Mutating a minibinder against a pentapeptide repeat protein

The target is a pentapeptide repeat family protein from Cyanophyceae.

Target sequence: MTQTIAQCALQGASELLSRYQRGERHFPQSCLEYAFLRGADLRGANLEGSDLHGANLRYANLRGSNLAKADLRCADLRYADLEGACLEGANLRGSLYNHSTCFPVGFDPVTAGMQPFEF

Starting binder sequence: MKLVIEIAVPVIDKKSGDVKDVKQIKIEKDGGKIKIIDKDGKEVTLNDIPKSKKGYKVVYFVFADVDDEEVVDVHLKSYEDAIKLIESLLQ

Modelled complex:
């Protein structure tokens, strides 16, 4: 199925996860704003340039994923595993993290404008 | 029974997309006693939860645990819905 970039964007978490379970890994420029992706297995997924603004990614497994240029503003990444993920050009301002969030080597959540949520 | 509600409220400038603020509030109810604090440990009230205002987008992340077991994990776009949820958890 061929569509424009805007028309090829995924609509919601359930379609993304269904396609991932079928073995797809390429989901660039997906429309996942406010998506409920808590606990999702997205290892190795290509989410380059995707809109994840305000998404719930608590406990998500994003190891080795491509999140380059993704909009992650205000996303909840507490307990998420981003080890090996590409975050080049991603916007993480206002996103939430805690001591259990795993980041790629050399990534500094403070410099990225992330907010610790550690009561 | 110990109820803990954690609220994070990002405030975003609609024009620039810049994150202006992220308010963080914790509510603890233990044995009928309610304590509400900000991220610095200062006592606050529910009135300190930011409301929507012109030119800004406000998102309400509401999380709740009962005896360390998660029972709520939602994000809401409406102050009224957030307050209604918080109040229903506290009753």
């Amino acid at each position: 199925m061929t569509q424009t970039i805007a028309q090829c964007a995924l609509q919601g978490a359930s379609e993304l996860l269904s396609r991932y379970q079928r073995g797809e890994r390429h989901f660039p420029q997906s429309c996942l704003e406010y998506a409920f992706l808590r606990g999702a297995d997205l290892r190795g997924a290509n989410l380059e340039g995707s809109d994840l603004h305000g998404a719930n990614l608590r406990y998500a497994n994003l190891r080795g994923s491509n999140l380059a240029k993704a909009d992650l503003r205000c996303a909840d990444l507490r307990y998420a595993d981003l080890e090996g993920a590409c975050l080049e050009g991603a916007n993480l301002r206002g996103s939430l993290y805690n001591h259990s969030t795993c980041f790629p080597v050399g990534f500094d959540p403070v410099t990225a404008g992330m907010q610790p949520f550690e009561f | 029974m110990k109820l803990v509600i954690e609220i994070a409220v990002p405030v975003i400038d609609k024009k620039s997309g810049d994150v202006k603020d992220v308010k963080q509030i914790k509510i603890e109810k233990d044995g009928g006693k309610i304590k509400i604090i900000d991220k610095d440990g200062k006592e606050v009230t529910l009135n300190d939860i930011p409301k929507s205002k012109k030119g800004y987008k406000v998102v309400y992340f509401v999380f709740a645990d009962v005896d360390d077991e998660e029972v709520v994990d939602v994000h809401l776009k409406s102050y009224e819905d957030a307050i209604k949820l918080i109040e229903s958890l506290l009753q």

Every structure and binding outcome described here is computed, not measured.

The first variant changes the binder's Ile12 to Tyr and His75 to Lys. The predicted effect is weaker binding. In the starting design, Ile12 on the first strand rests against the target's Cys74, and His75 on the fifth strand hydrogen bonds to the backbone of the target's Tyr34 and Gly54. The variant has no reliably predicted placement on the target, so its new contacts are unknown and neither mutation can be singled out. The starting design is kept.

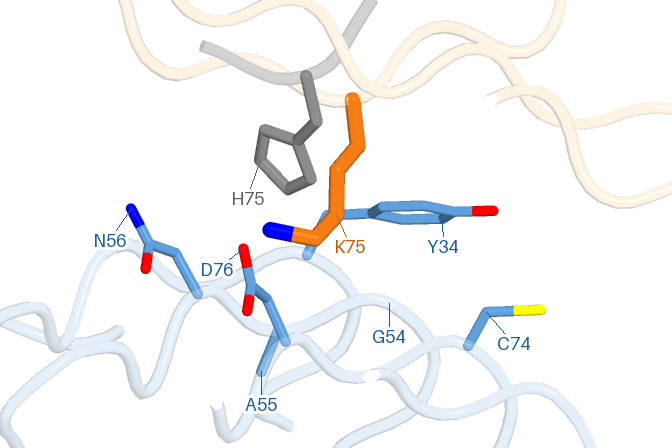
His75 to Lys near the target's Tyr34, Gly54 and Asn56, with the old side chain gray, the new one orange and target residues blue. Dashes in these pictures mark polar contacts in a single prediction; the text counts only contacts that most of the models share.

Next the binder's Lys77 goes to Leu, and the predicted effect on binding is unfavorable. This loop lysine lies against the target's Tyr34, and with leucine the arrangement of the complex becomes uncertain. A long, flexible chain with a charged tip may suit this spot better than a branched hydrocarbon. Lys77 stays.

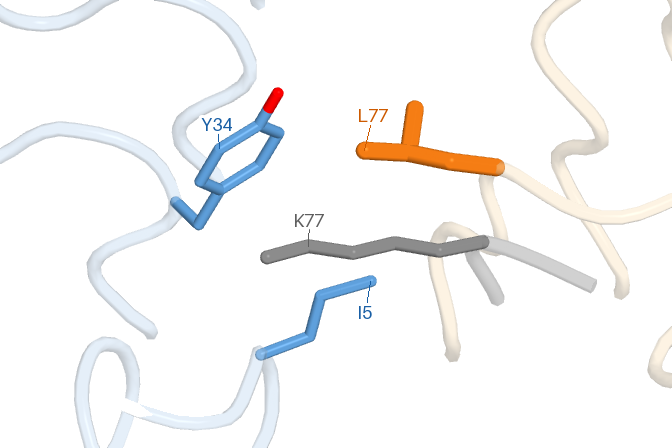
Lys77 to Leu beside the target's Ile5 and Tyr34.

With the binder's Glu6 changed to Lys, the modelled association with the target seems to improve. Glu6, on the first strand, forms a salt bridge with the target's Arg78 and touches its Phe117. Lysine gives up the bridge but lies against both Phe117 and Phe119 and hydrogen bonds to the backbone of Phe119. This fuller hold on the target's C-terminal end plausibly outweighs the lost bridge and a lost contact between the binder's Phe63 and the target's Arg58. The variant becomes the best design so far.

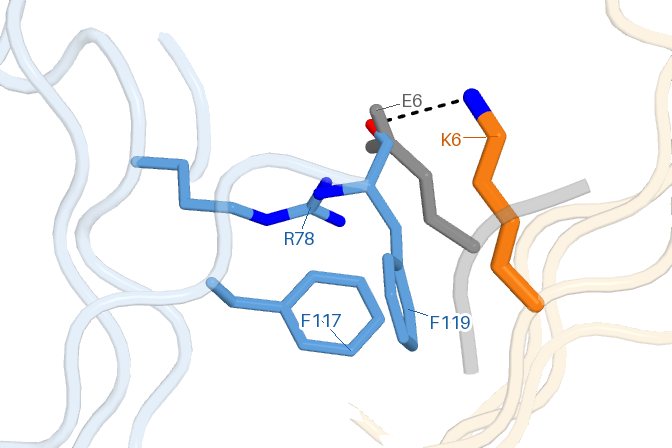
Glu6 to Lys among the target's Arg78, Phe117 and Phe119.

The next variant changes the binder's Val59 to Ile and, versus the best design so far, is predicted to bind about equally well. Valine, on the fourth strand, sits against the target's Tyr34. The slightly longer isoleucine keeps that contact and also reaches the target's Cys74, with no evident benefit. Val59 is retained.

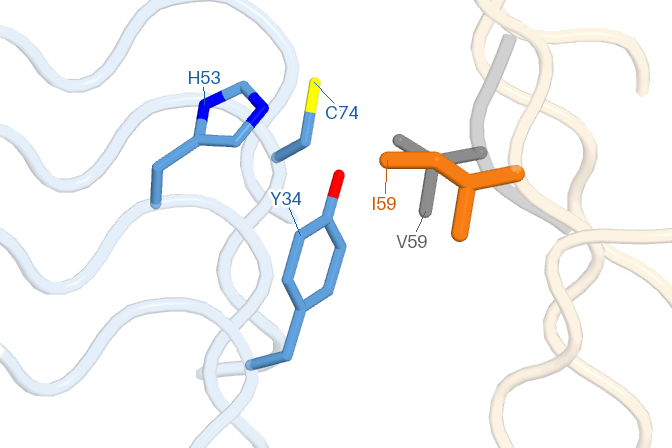
Val59 to Ile near the target's Tyr34, His53 and Cys74.

Changing Ile7 to Tyr and Asp73 to Tyr in the binder is expected to lower affinity sharply. Ile7 only grazes the target's Phe117. Asp73, on the fifth strand, makes salt bridges with the target's Arg38 and Arg58 and a hydrogen bond with its Asn56, despite lying near its negatively charged Asp76. No dependable binding arrangement emerges for the variant. Losing the carboxylate is the more likely cause, though the pair cannot establish that. Both mutations are dropped.

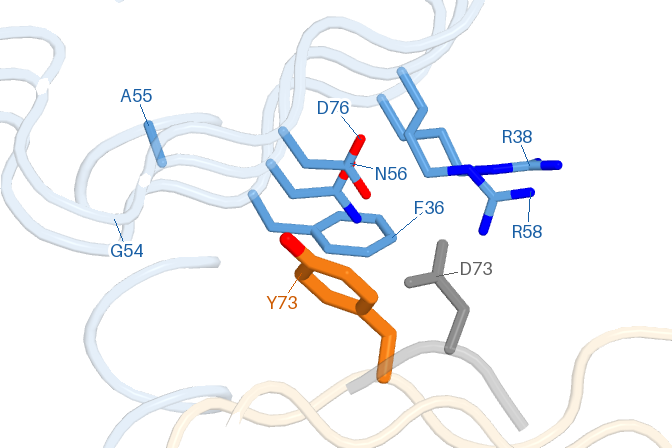
Asp73 to Tyr near the target's Arg38, Asn56, Arg58 and Asp76.

When the binder's Lys57 goes to Arg, the predicted effect is that binding gets neither stronger nor weaker. In the best design so far, this fourth-strand lysine just brushes the target's Tyr34 and His53, and arginine brushes only His53. The binder's Asp73 also ceases to lie close to the target's Asp76. Exchanging positive side chains at so light a contact seems to matter little, and Lys57 stays.

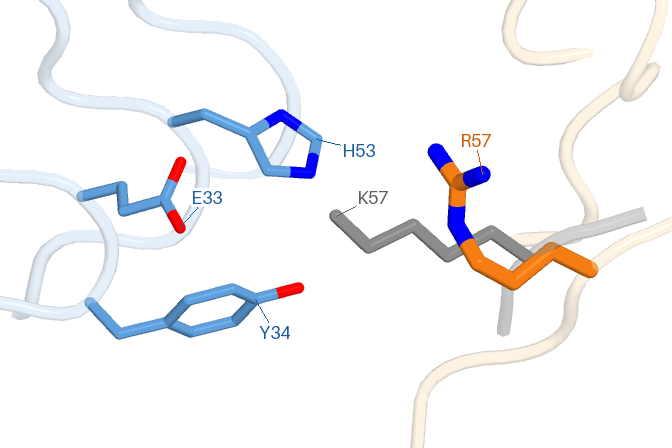
Lys57 to Arg near the target's Glu33, Tyr34 and His53.

Another variant combines Ala8 to Lys with Asp73 to Tyr, and the predicted effect on binding is strongly unfavorable. The binder's Ala8, on the first strand, nestles against the target's Leu96 and Phe117, where a long charged chain could be hard to accommodate. But the salt bridges of the binder's Asp73 are removed too, and the variant's position on the target is unresolved, so the cost of Lys8 itself is unknown. Neither mutation is kept.

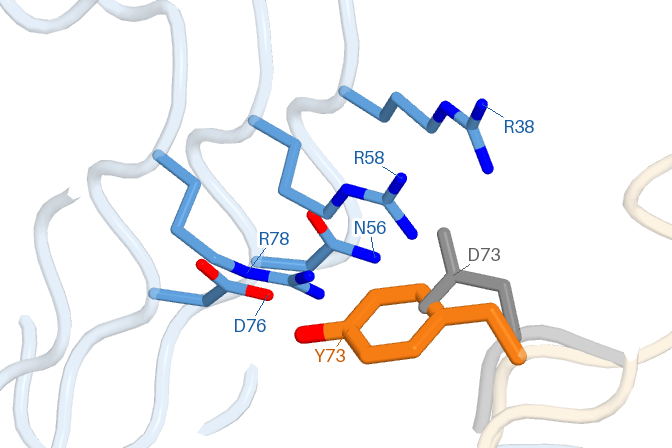
Asp73 to Tyr, with the variant laid onto the earlier design's pose, near the target's Arg38, Asn56 and Arg58.

With the binder's Asp73 changed to Gln and nothing else, the modelled association seems to deteriorate badly. Glutamine can still hydrogen bond, but it is longer than aspartate and has no charge to pair with the target's Arg38 and Arg58, and the complex no longer settles into a trustworthy arrangement. This variant isolates the position and suggests that polarity alone is not enough there. Asp73 remains.

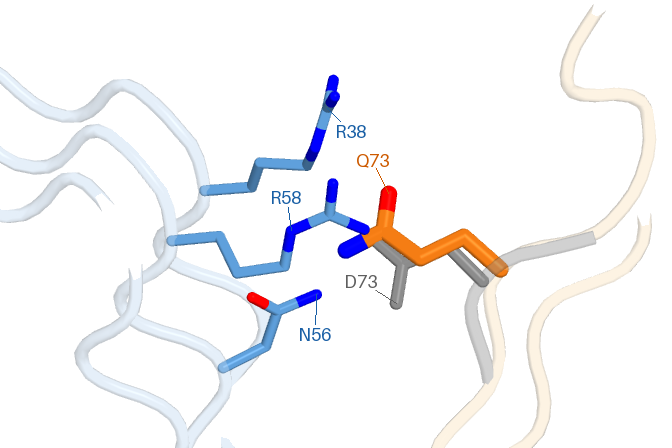
Asp73 to Gln beside the target's Arg38, Asn56 and Arg58.

The variant carrying Val22 to Ile and Asp73 to Ser is predicted to be a much weaker binder than the best design so far. The binder's Val22, on the second strand, touches the target's Gln115, but what isoleucine does there cannot be read from the uncertain complex. Large, medium and small neutral replacements for Asp73 have all accompanied a steep predicted loss, which points to the missing charge more than to crowding. The variant is set aside.

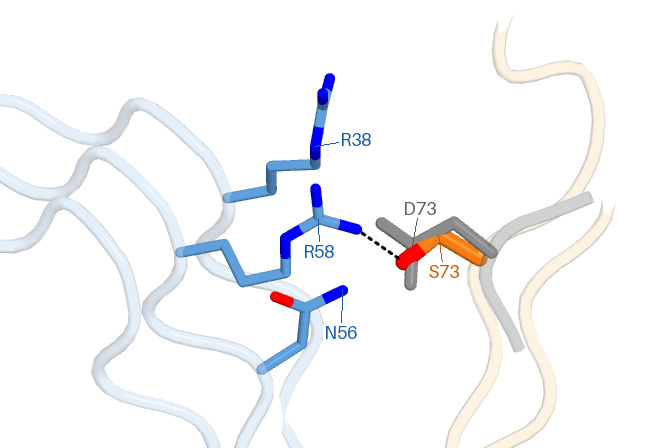
Asp73 to Ser beside the target's Arg38, Asn56 and Arg58.

Changing Val19 to Glu and His75 to Met in the binder is expected to lower affinity greatly. Val19, in a loop, lies against the target's Arg93 and Gly94, while His75 hydrogen bonds to the backbone of the target's Gly54 and touches its Asn56. Methionine cannot donate that bond, and glutamate puts a charge where a nonpolar group sat. Either could be responsible, and the variant has no clear placement to help decide. Both are discarded.

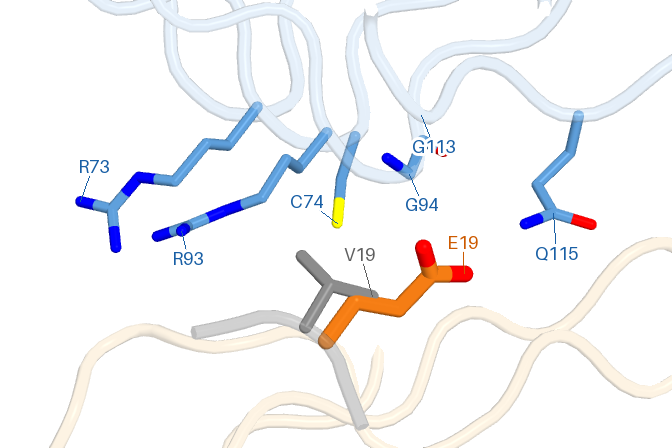
Val19 to Glu near the target's Arg73, Cys74, Arg93 and Gly94.

The binder's Glu70 then goes to Gln and its Asp81 to Thr. The computed effect is far weaker binding. Glu70, on the fifth strand, joins the binder's Asp73 in pairing with the target's Arg38 and Arg58, whereas Asp81 is in the helix and has no lasting target contact. The variant cannot be positioned reliably. Since glutamine keeps the shape of glutamate without its charge, lost salt bridges are the natural inference, although an indirect effect of Thr81 is possible. Neither mutation goes forward.

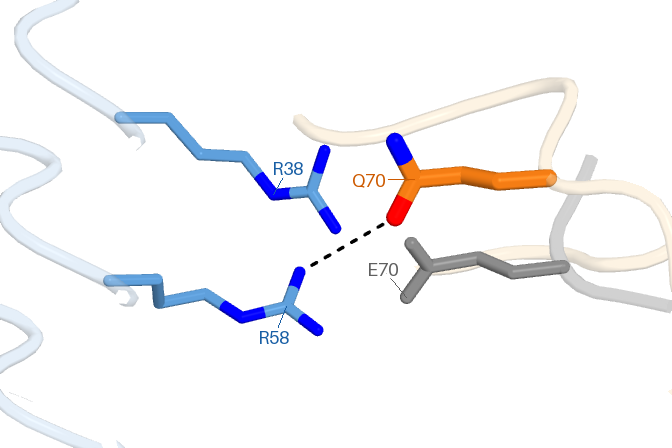
Glu70 to Gln facing the target's Arg38 and Arg58.

For Lys6 to Val together with Leu76 to Asn, the predicted effect on binding is strongly unfavorable. The binder's Lys6 lies along the target's Phe117 and Phe119, a reach that short valine probably lacks. The binder's Leu76 makes no steady target contact, but a polar replacement could disturb the fifth strand. With the complex poorly defined, these explanations cannot be separated, and both original residues stay.

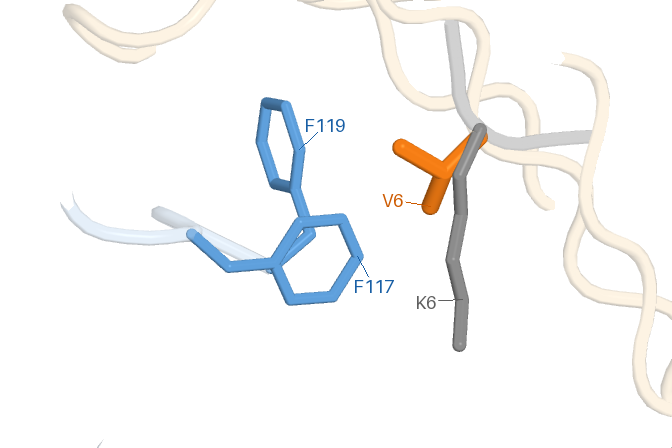
Lys6 to Val beside the target's Phe117 and Phe119.

With the binder's Gly17 changed to Asp, the modelled association seems to improve. This loop glycine offers only a backbone hydrogen bond to the target's Arg73. Aspartate forms salt bridges with the target's Arg73 and Arg93, hydrogen bonds to its Asn91, and lies against Arg93 while bonding to it through the backbone. The binder's Ile12 also gains contact with the target's Arg73. Giving these arginines a negative partner is the probable benefit, and this becomes the best design so far.

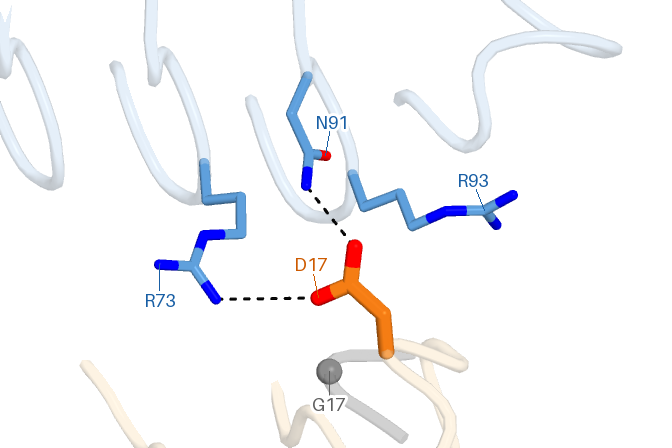
Gly17 to Asp, with the old binder laid onto the new pose, near the target's Arg73, Asn91 and Arg93.

The next variant changes the binder's Ile12 to Tyr and His75 to Arg and, versus the best design so far, is predicted to be the stronger binder. Ile12 touches the target's Arg73, Cys74 and Arg93; tyrosine keeps Cys74 and reaches the target's His53, adding packing and a hydrogen bond. Arg75 gives up the histidine's contact with the target's Tyr34, preserves those with its Gly54 backbone and Asn56, and forms a salt bridge with its Asp76. Nearby, the binder's Asp18 takes over the bridge to the target's Arg93 from Asp17, which also loses its bond to Asn91.

Tyr12 also appeared in the first variant, paired with Lys75 and predicted to bind more weakly. Arginine may suit the site better than lysine, but Lys6 and Asp17 have arrived since, so the comparison is not clean. Both mutations are carried forward, with the credit undivided.

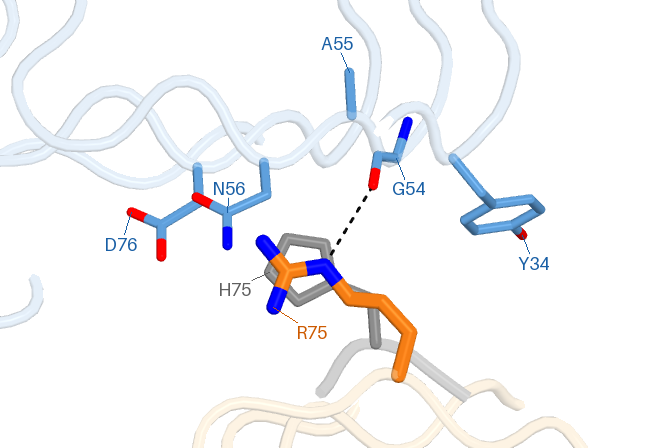
His75 to Arg near the target's Tyr34, Gly54, Asn56 and Asp76.

Changing Ile7 to Leu and Phe63 to Asp in the binder is expected to raise affinity. Leu7, like Ile7, hardly meets the target's Phe117. On the fourth strand, Phe63 rests against the target's Arg78, Leu96 and Phe117, and aspartate trades that packing for salt bridges with the target's Arg58 and Arg78. There are apparent costs: Asp63 lies near the target's Asp76, the binder's Lys6 is now near the target's Arg78, and the binder loses some contacts with the target's Arg93 and Phe119. The new bridges plausibly outweigh these, though Leu7 may contribute. This is now the best design so far.

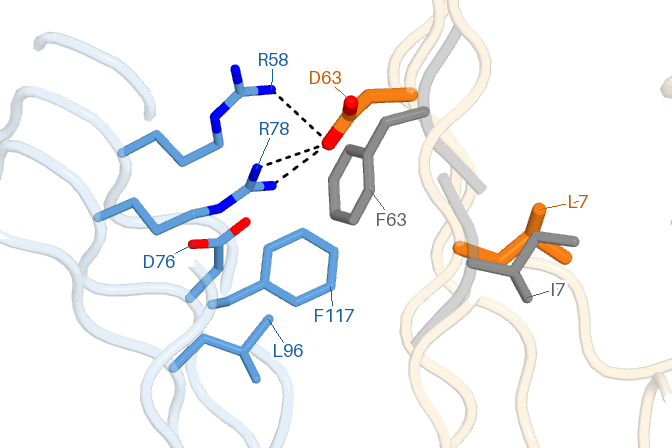
Phe63 to Asp and Ile7 to Leu near the target's Arg58, Asp76, Arg78, Leu96 and Phe117.

The binder's Lys6 then goes to Glu and its Arg75 to Phe. The expected effect is much weaker binding, and no credible arrangement of the complex is found. Glutamate would remove the like-charge pairing with the target's Arg78, but it made less contact with the target's C-terminal end in the starting design. Phenylalanine cannot donate a hydrogen bond to the target's Gly54 backbone. Either loss or both may matter, and the variant is dropped.

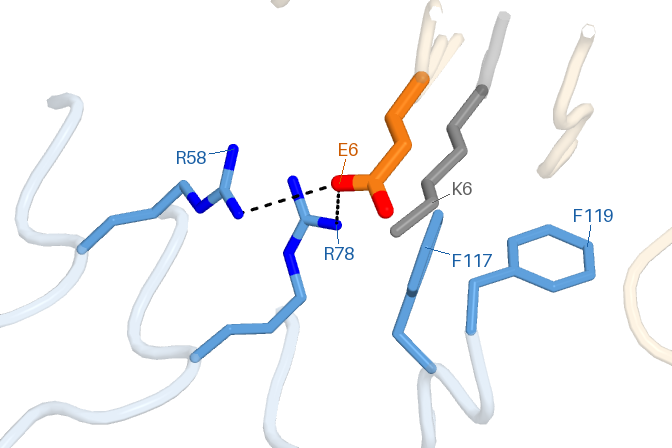
Lys6 to Glu near the target's Arg58, Arg78, Phe117 and Phe119.

For Lys26 to Arg with Asp63 to Ser, the predicted effect on binding is strongly unfavorable. On the binder's second strand, Arg26 lies against the target's Phe119 just as lysine does. Ser63, however, only skims the target's Arg58, losing the salt bridges to Arg58 and Arg78, and the binder's Lys6 no longer sits close to Arg78. Position 63 is the probable cause, since serine supplies neither the charge of aspartate nor the packing of phenylalanine. Neither mutation is kept.

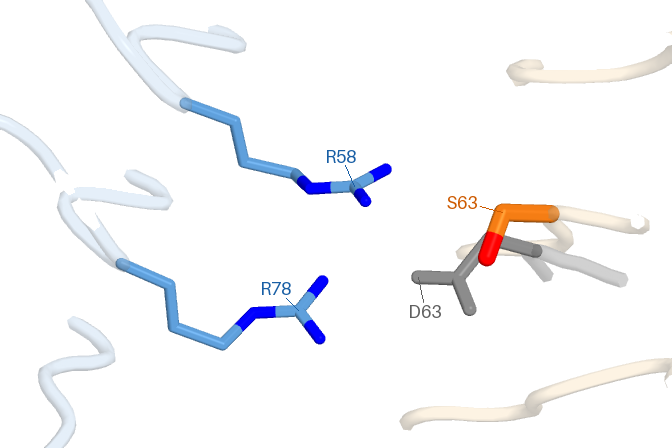
Asp63 to Ser facing the target's Arg58 and Arg78.

The best design overall carries Glu6 to Lys, Ile7 to Leu, Ile12 to Tyr, Gly17 to Asp, Phe63 to Asp and His75 to Arg. It is predicted to bind far better than the starting design, with a confidently modelled interface.

Final binder sequence: MKLVIKLAVPVYDKKSDDVKDVKQIKIEKDGGKIKIIDKDGKEVTLNDIPKSKKGYKVVYFVDADVDDEEVVDVRLKSYEDAIKLIESLLQ

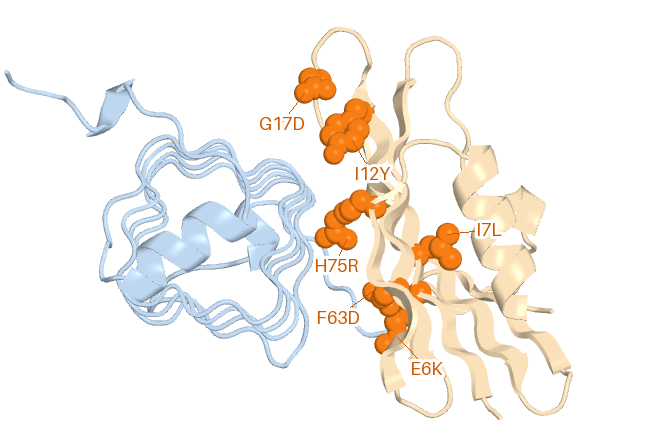
The whole final complex, with the target pale blue, the binder pale orange and the side chains that differ from the start as orange spheres.

Above all, the predictions favor negative side chains facing the arginines in this target's loops. The binder's Glu70 and Asp73 pair with the target's Arg38 and Arg58, its Asp63 with Arg58 and Arg78, and its Asp17 with Arg73. The evidence is most direct at positions 17 and 73, where single mutations isolate the effect.

Elsewhere they favor packing combined with hydrogen bonds. The target's Phe117 and Phe119 are met by the binder's long Lys6, Gln24 and Lys26, with the small Ala8 against Leu96 and Phe117. The binder's Pro10, Tyr12, Val19 and Phe61 gather around the target's Cys74, and Tyr12 also bonds to the target's His53. At binder position 75, histidine and arginine both bond to the target's Gly54 backbone, and arginine is favored in combination with Tyr12.

The predictions argue against neutralizing the binder's acids at 70 and 73, and against serine at 63 or leucine at 77. Valine or glutamate at 6, and lysine, methionine or phenylalanine at 75, also look unpromising, though most of that evidence comes from paired mutations. Conservative swaps at 57 and 59 are predicted to gain nothing.